User: The target is a gene transfer agent family protein from Rhizobiaceae, possibly just one domain of it, and the binder is a nanobody.

Target: MTVWKGGDHRFELRIGEFRALQSATGVGPLFLLGRIAGSQWFVDDIIETVRLGLIGGGVDDQAAKKLVDKVLVDNPTEIFKHAPLALFIIKTSLMGDDNDPVGEDDQGEQNAGSVTNSVA

Starting nanobody: QVQLVESGGGLVQAGGSLRLSCTASGYTGNIFTMAWYRQAPGKERELVAAIAKFGIEIYADSVKGRFTISRDNTKNTVSLQMDSLKPEDTAVYYCNADRWDKIRRRFLSFWGQGTQVTVSS

Predicted starting complex, target first:
């Protein structure tokens, strides 16, 4: 359950939402994650991640669009503020909650607890 | 790079409360999420709560309405207020911070050593 400006909702990207996100942004989810984290995002990177995350979390398509239009599209300054939410949605949907308890995670191919560190 | 120190764990009776704290030190720029995870013996580690910039809070269903995550930006401290504790909340609680490494273009996760929370019935 996520508390955000649009209320309290679940966010998830299932395979259908990932495919739609690839179509909407023109890139794969690992590239998108890096583009958002590196502050090089397009507005639709944020908007579509949040919208599709709502859908994957159980909100119907029309309600998700209406909510995202109200919170983000109609208030462009909120798009920047929601980049962290978009990152969280993508990262958790790719990785789940499989994190190991250790003090530091900075290894060559295994950084940041992200599935993206698996370069194979 | 980032060091995380947890405090506030202990033994409490069911229905009681505890407040966990985690302070980040070192290079804390570009930390976009701080979180609490927990792991009970023989179980997989699970997300308890996370907080991101701009008022975004994430909770596991099992703790929703009972736990509250908060951040003190002046001290780089994240806290977990745990109310209405149950025996099933017994676990080692770990602080986590995620940072984006611009140079390596990777996420870096940092973890504390953990603090034990034990809820007796």
């Amino acid at each position: 359950m996520t508390v955000w400006k649009g209320g309290d909702h679940r966010f998830e990207l299932r395979i259908g939402e990932f495919r739609a996100l690839q179509s909407a942004t023109g890139v794969g989810p690992l590239f998108l994650l890096g583009r958002i984290a590196g502050s090089q995002w397009f507005v639709d990177d944020i908007i579509e991640t949040v919208r599709l995350g709502l859908i994957g979390g159980g909100v119907d398509d029309q309600a998700a669009k209406k909510l995202v239009d109200k919170v983000l599209v109609d208030n462009p300054t909120e798009i920047f503020k929601h980049a962290p939410l978009a990152l969280f949605i993508i990262k958790t949907s790719l990785m789940g909650d499989d994190n190991d308890p250790v003090g530091e995670d900075d290894q060559g191919e295994q950084n940041a607890g992200s599935v993206t560190n698996s370069v194979a | 790079q980032v060091q995380l120190v947890e405090s506030g764990g202990g033994l409490v009776q069911a229905g009681g409360s505890l407040r966990l704290s985690c302070t980040a030190s070192g290079y804390t720029g570009n930390i976009f999420t701080m979180a609490w995870y927990r792991q009970a013996p023989g179980k997989e580690r699970e997300l308890v709560a996370a907080i991101a910039k701009f008022g975004i809070e994430i909770y596991a269903d099992s703790v929703k309405g009972r736990f509250t995550i908060s951040r003190d930006n002046t001290k780089n401290t994240v806290s977990l207020q745990m109310d209405s504790l149950k025996p099933e909340d017994t676990a080692v609680y770990y602080c986590n911070a995620d940072r984006w490494d611009k140079i390596r273009r990777r996420f870096l996760s940092f973890w504390g050593q953990g603090t034990q929370v034990t809820v007796s019935s």

Where does the nanobody sit?

Reply: It covers a largely helical surface formed by target residues 33–38 and 80–91, along with the target's N-terminal strand and nearby loops. Nanobody numbering here is sequential. All structures and outcomes are computed predictions, so real binding may differ.

User: The starting nanobody is the template. Does R99T+W100Y retain, exceed or fall short of its binding?

Reply: It is predicted to retain it, so the template stays. In CDR3, position 99 has no steady contact with either side chain. Y100 lies against target G34, A37 and G38 as tryptophan does, suggesting that either flat ring suits this patch of small residues.

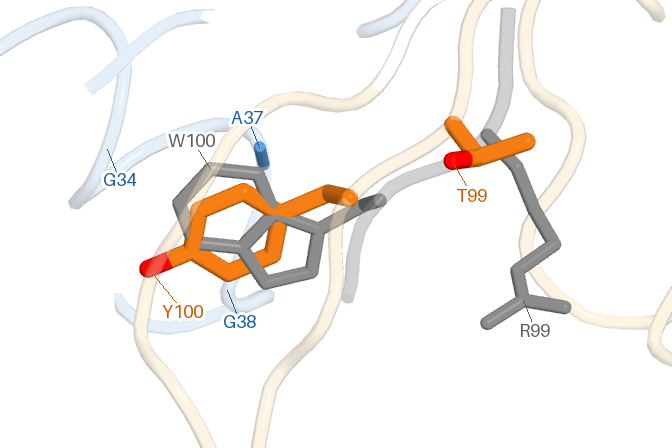
R99T+W100Y near target G34, A37 and G38, with old side chains gray, new ones orange and target residues blue. Dashes in these pictures mark polar contacts in a single prediction; some don't hold up in repeat predictions, and the text doesn't count them.

User: Could S109W cost the binder some of its grip?

Reply: Yes, the predicted grip loosens greatly. S109 in CDR3 only grazes target K91, and with tryptophan there is no reliable pose. The large ring may not fit, but no contacts are available to confirm that.

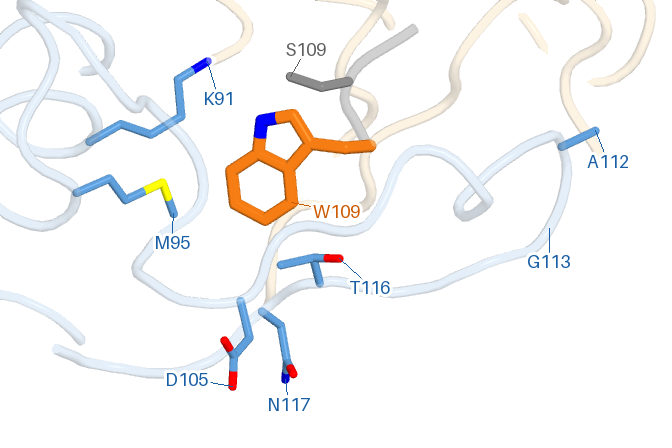
S109W with target K91, M95 and D105.

User: Does A50G+F107L leave binding intact?

Reply: No, it badly impairs predicted binding. A50 in CDR2 rests against target F88, which glycine hardly reaches. F107 in CDR3 covers target L33 and A37, while leucine keeps only L33. The pose shifts, and new contacts with target P84 and K91 do not compensate. Both mutations remove nonpolar surface, so either could be responsible.

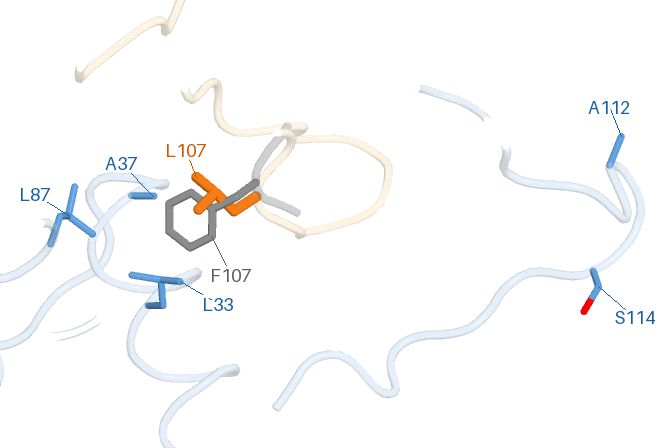
F107L with target L33, A37 and L87.

User: Should I expect I58L+F107H to boost binding?

Reply: No, expect a steep decline, with no dependable pose. In the template, CDR2's I58 contacts target T2 and F88, and F107 contacts target L33 and A37. Leucine branches differently and histidine is more polar, so either might disturb this packing.

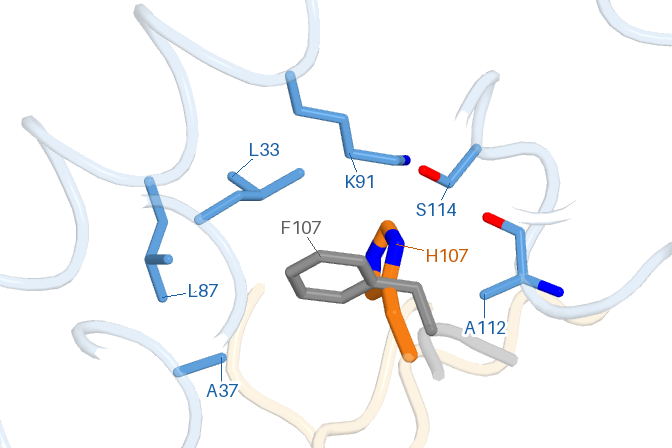
F107H, overlaid on the template's pose, with target L33, A37 and L87.

User: With R104H, does the binder become less sticky?

Reply: No, it is predicted to be about equally sticky. Neither residue at this CDR3 position holds a steady contact, which probably explains the tolerance. The pose shifts and binder W100 loses target G38, at no evident cost.

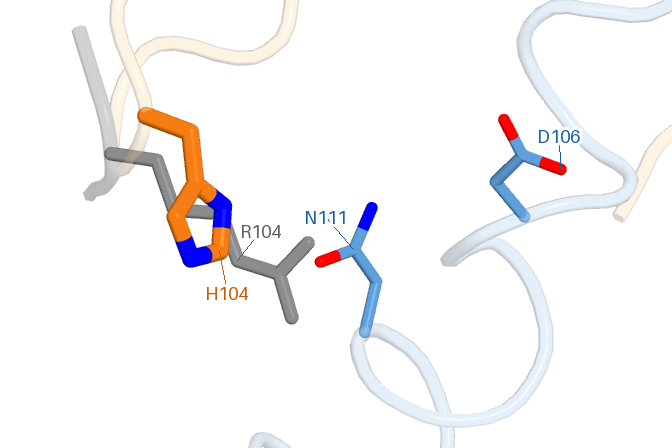
R104H with target D106 and N111.

User: Does binding get worse or better with F54L+L108K?

Reply: Much worse, by the prediction. F54 in CDR2 spans target F80, K81 and P84, whereas leucine reaches only K81. In CDR3, L108 has no steady contact, and lysine merely brushes target D106 and E109. The pose also shifts. Losing the aromatic ring is a plausible cause, but the lysine may share the blame.

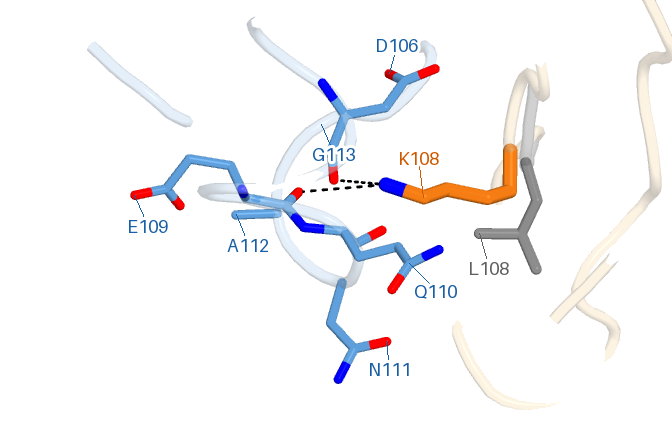
L108K with target D106, E109 and Q110.

User: Does L108S alone retain, exceed or fall short of the template's binding?

Reply: It falls short in the prediction. The pose shifts, but neither residue steadily touches the target, so contacts do not explain the loss. Leucine may support CDR3's shape in a way that polar serine and lysine cannot.

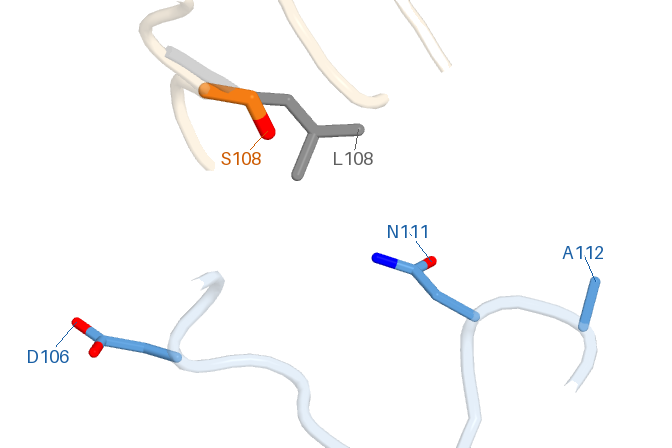
L108S with target D106, N111 and A112.

User: Could T33L cost the binder some grip?

Reply: No, the predicted grip tightens, and this candidate becomes the template. T33 in CDR1 has no steady contact, while leucine reaches target F88 as the pose adjusts. A longer, nonpolar side chain probably helps by shielding that ring from water.

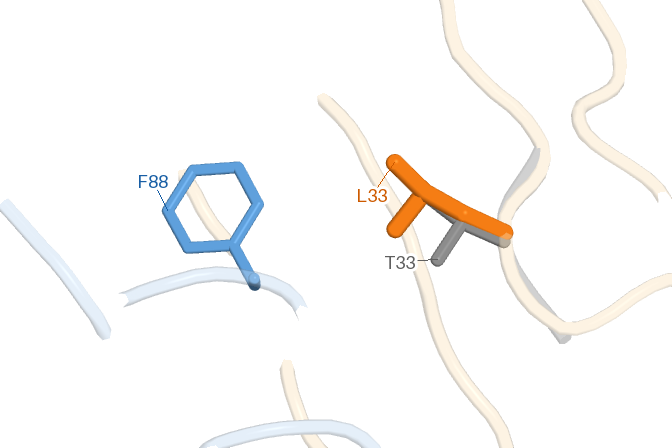
T33L with target F88.

User: Does R105G leave binding intact?

Reply: Yes, predicted binding is essentially untouched, and the template stays. R105 in CDR3 only skims target G34 and R35. Glycine gives up that marginal contact and the pose shifts, so the arginine seems to contribute little.

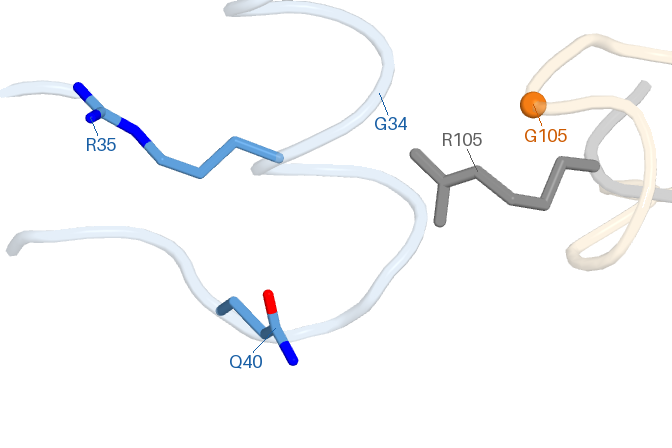
R105G with target G34, R35 and Q40.

User: Should I expect a boost from K53R+R106S?

Reply: No, expect no real change. The pose shifts, and CDR2 position 53 trades a faint touch on target P84 for one on K81. CDR3 position 106 has no steady partner before or after, so little appears to be at stake.

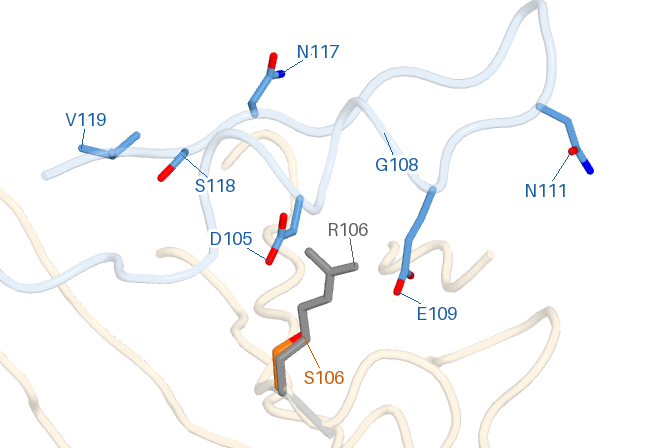
R106S with target D105, E109 and N111.

User: Does F32W make the binder less sticky?

Reply: No, it is predicted to become stickier, and the mutation joins T33L in the template. F32 in CDR1 contacts target L87. In a shifted pose, tryptophan keeps that contact and adds target F88 and K91. Its broader ring probably covers more of the helix, perhaps including the lysine's hydrocarbon stem.

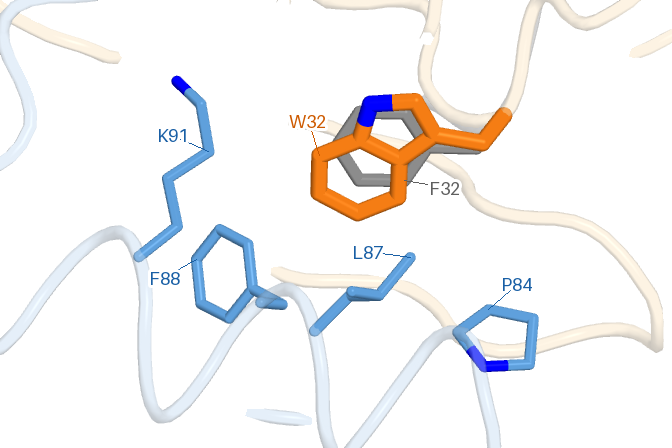
F32W with target L87, F88 and K91.

User: Is binding worse or better with A52L+S109N?

Reply: Better, most likely, and both mutations enter the template. A52 in CDR2 scarcely reaches target P84, while leucine nestles against P84, L85 and F88. The pose shifts, and binder K53 also settles against P84. Position 109 goes from grazing target N99 and Q110 to no steady contact. The leucine's nonpolar packing is the likelier source of the gain, though this candidate does not separate the two.

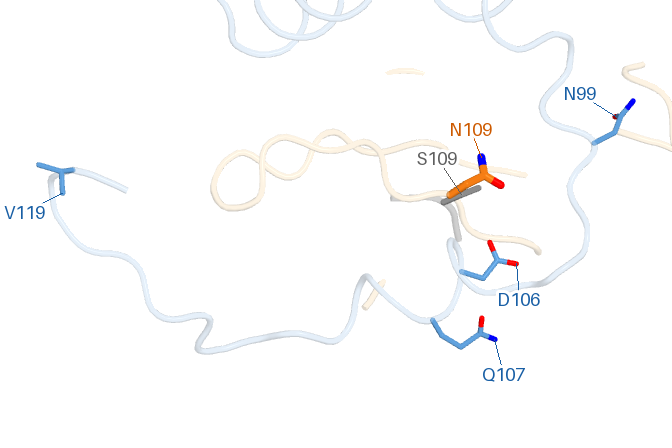
S109N with target N99, D106 and Q107.

User: Does N109K retain, exceed or fall short of that binding?

Reply: It is predicted to retain it, so asparagine stays. The lysine brings a positive charge close to target K91, where asparagine has no steady partner. Any repulsion seems minor, perhaps because the flexible side chain can turn away.

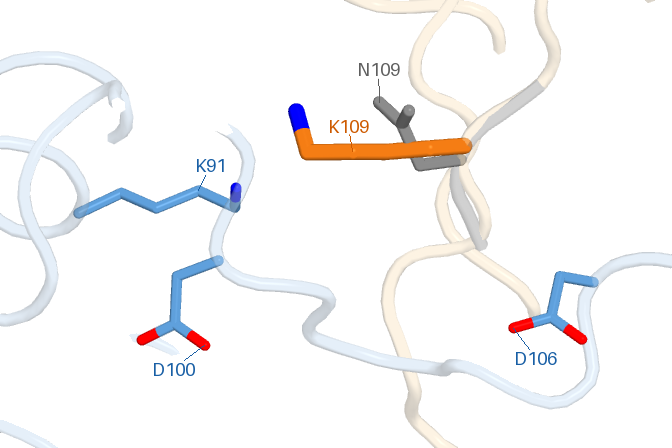
N109K with target K91, D100 and D106.

User: Could D98W+F107L cost the binder some grip?

Reply: Yes, the modelled grip loosens sharply. In the template's CDR3, D98 forms a salt bridge with target K91, and F107 contacts target L33, A37 and K91. The candidate docks differently, with W98 on target V3, P84 and L85, and L107 on V3 and F88. The lost charge pair, the lost ring or both may undo the original arrangement.

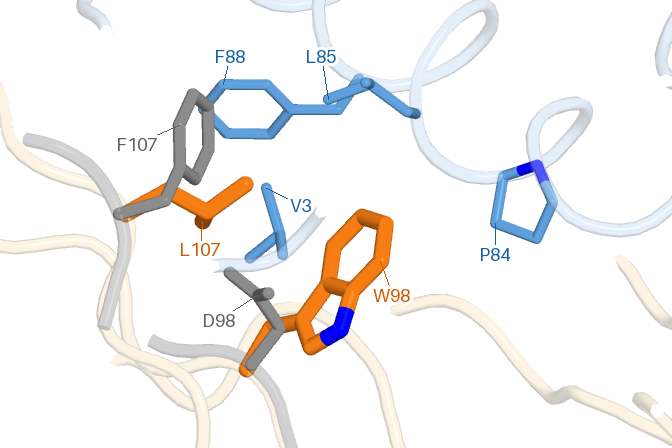
D98W+F107L, with the template overlaid on the candidate's pose, near target V3, P84, L85 and F88.

User: Does R105N+N109G leave binding intact?

Reply: Yes, it is essentially unchanged in the prediction, and the template stays. Position 105 has no steady contact either way. In a shifted pose, G109 gains a backbone-to-backbone hydrogen bond with target Q110, but no net benefit shows.

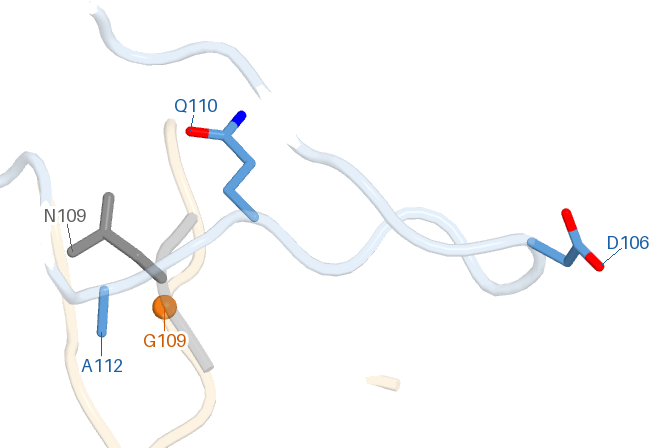
N109G with target D106, Q110 and A112.

User: Should I expect K53L to boost binding?

Reply: No, expect about the same, so lysine stays. K53 lies against target P84, which leucine barely meets. As the pose shifts, binder W32 picks up P84, possibly offsetting the loss. With arginine also tolerated, this position appears undemanding.

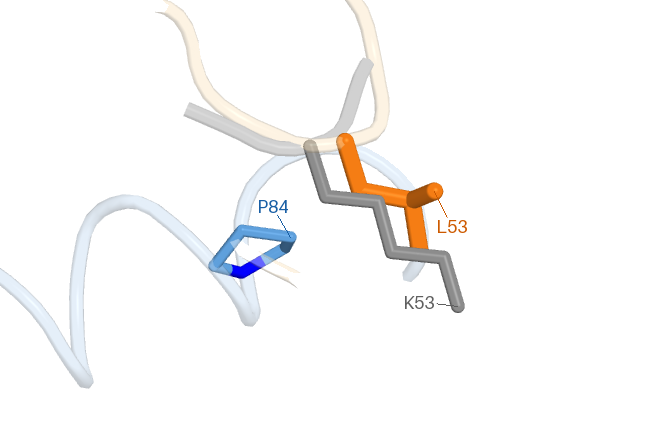
K53L with target P84.

User: Which design is best overall, and what does this target want?

Reply: The best carries F32W+T33L+A52L+S109N. It is predicted to bind far better than the start, with a confidently modelled interface.

Final nanobody: QVQLVESGGGLVQAGGSLRLSCTASGYTGNIWLMAWYRQAPGKERELVAAILKFGIEIYADSVKGRFTISRDNTKNTVSLQMDSLKPEDTAVYYCNADRWDKIRRRFLNFWGQGTQVTVSS

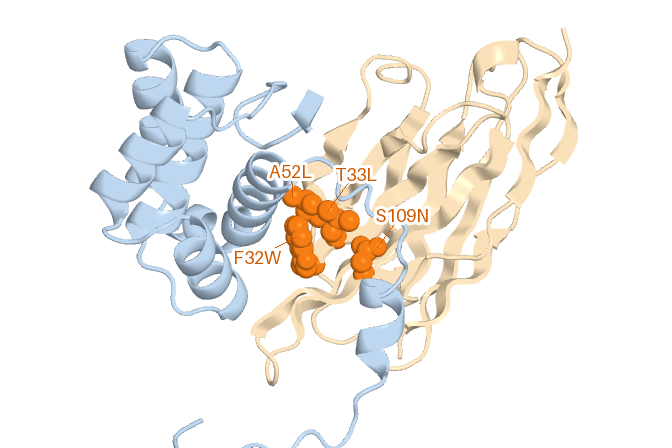
The final complex, with the target pale blue, the binder pale orange and side chains that differ from the start as orange spheres.

The predictions favor fuller nonpolar coverage of the target helix bearing P84, L85, L87 and F88. On the binder, that means a broad aromatic at 32, leucine at 33 and probably leucine at 52.

They also favor keeping binder A50, F54, I58, D98 and F107, although each is changed only alongside another mutation. D98 supplies an acid for target K91, while F107 and a ring at binder position 100 cover the helix around target A37. Other modelled contacts go untested: binder E57 and Y59 form backbone hydrogen bonds with the target's N-terminal strand, and binder D61 and K64 form salt bridges with target R10 and D8.

Binder positions 53, 99 and 104–106 tolerate the substitutions tried, and 109 accepts serine, asparagine, lysine or glycine. The predictions argue against tryptophan at 109, polar replacements for L108, and trimming the side chains that already rest against the target's nonpolar surface.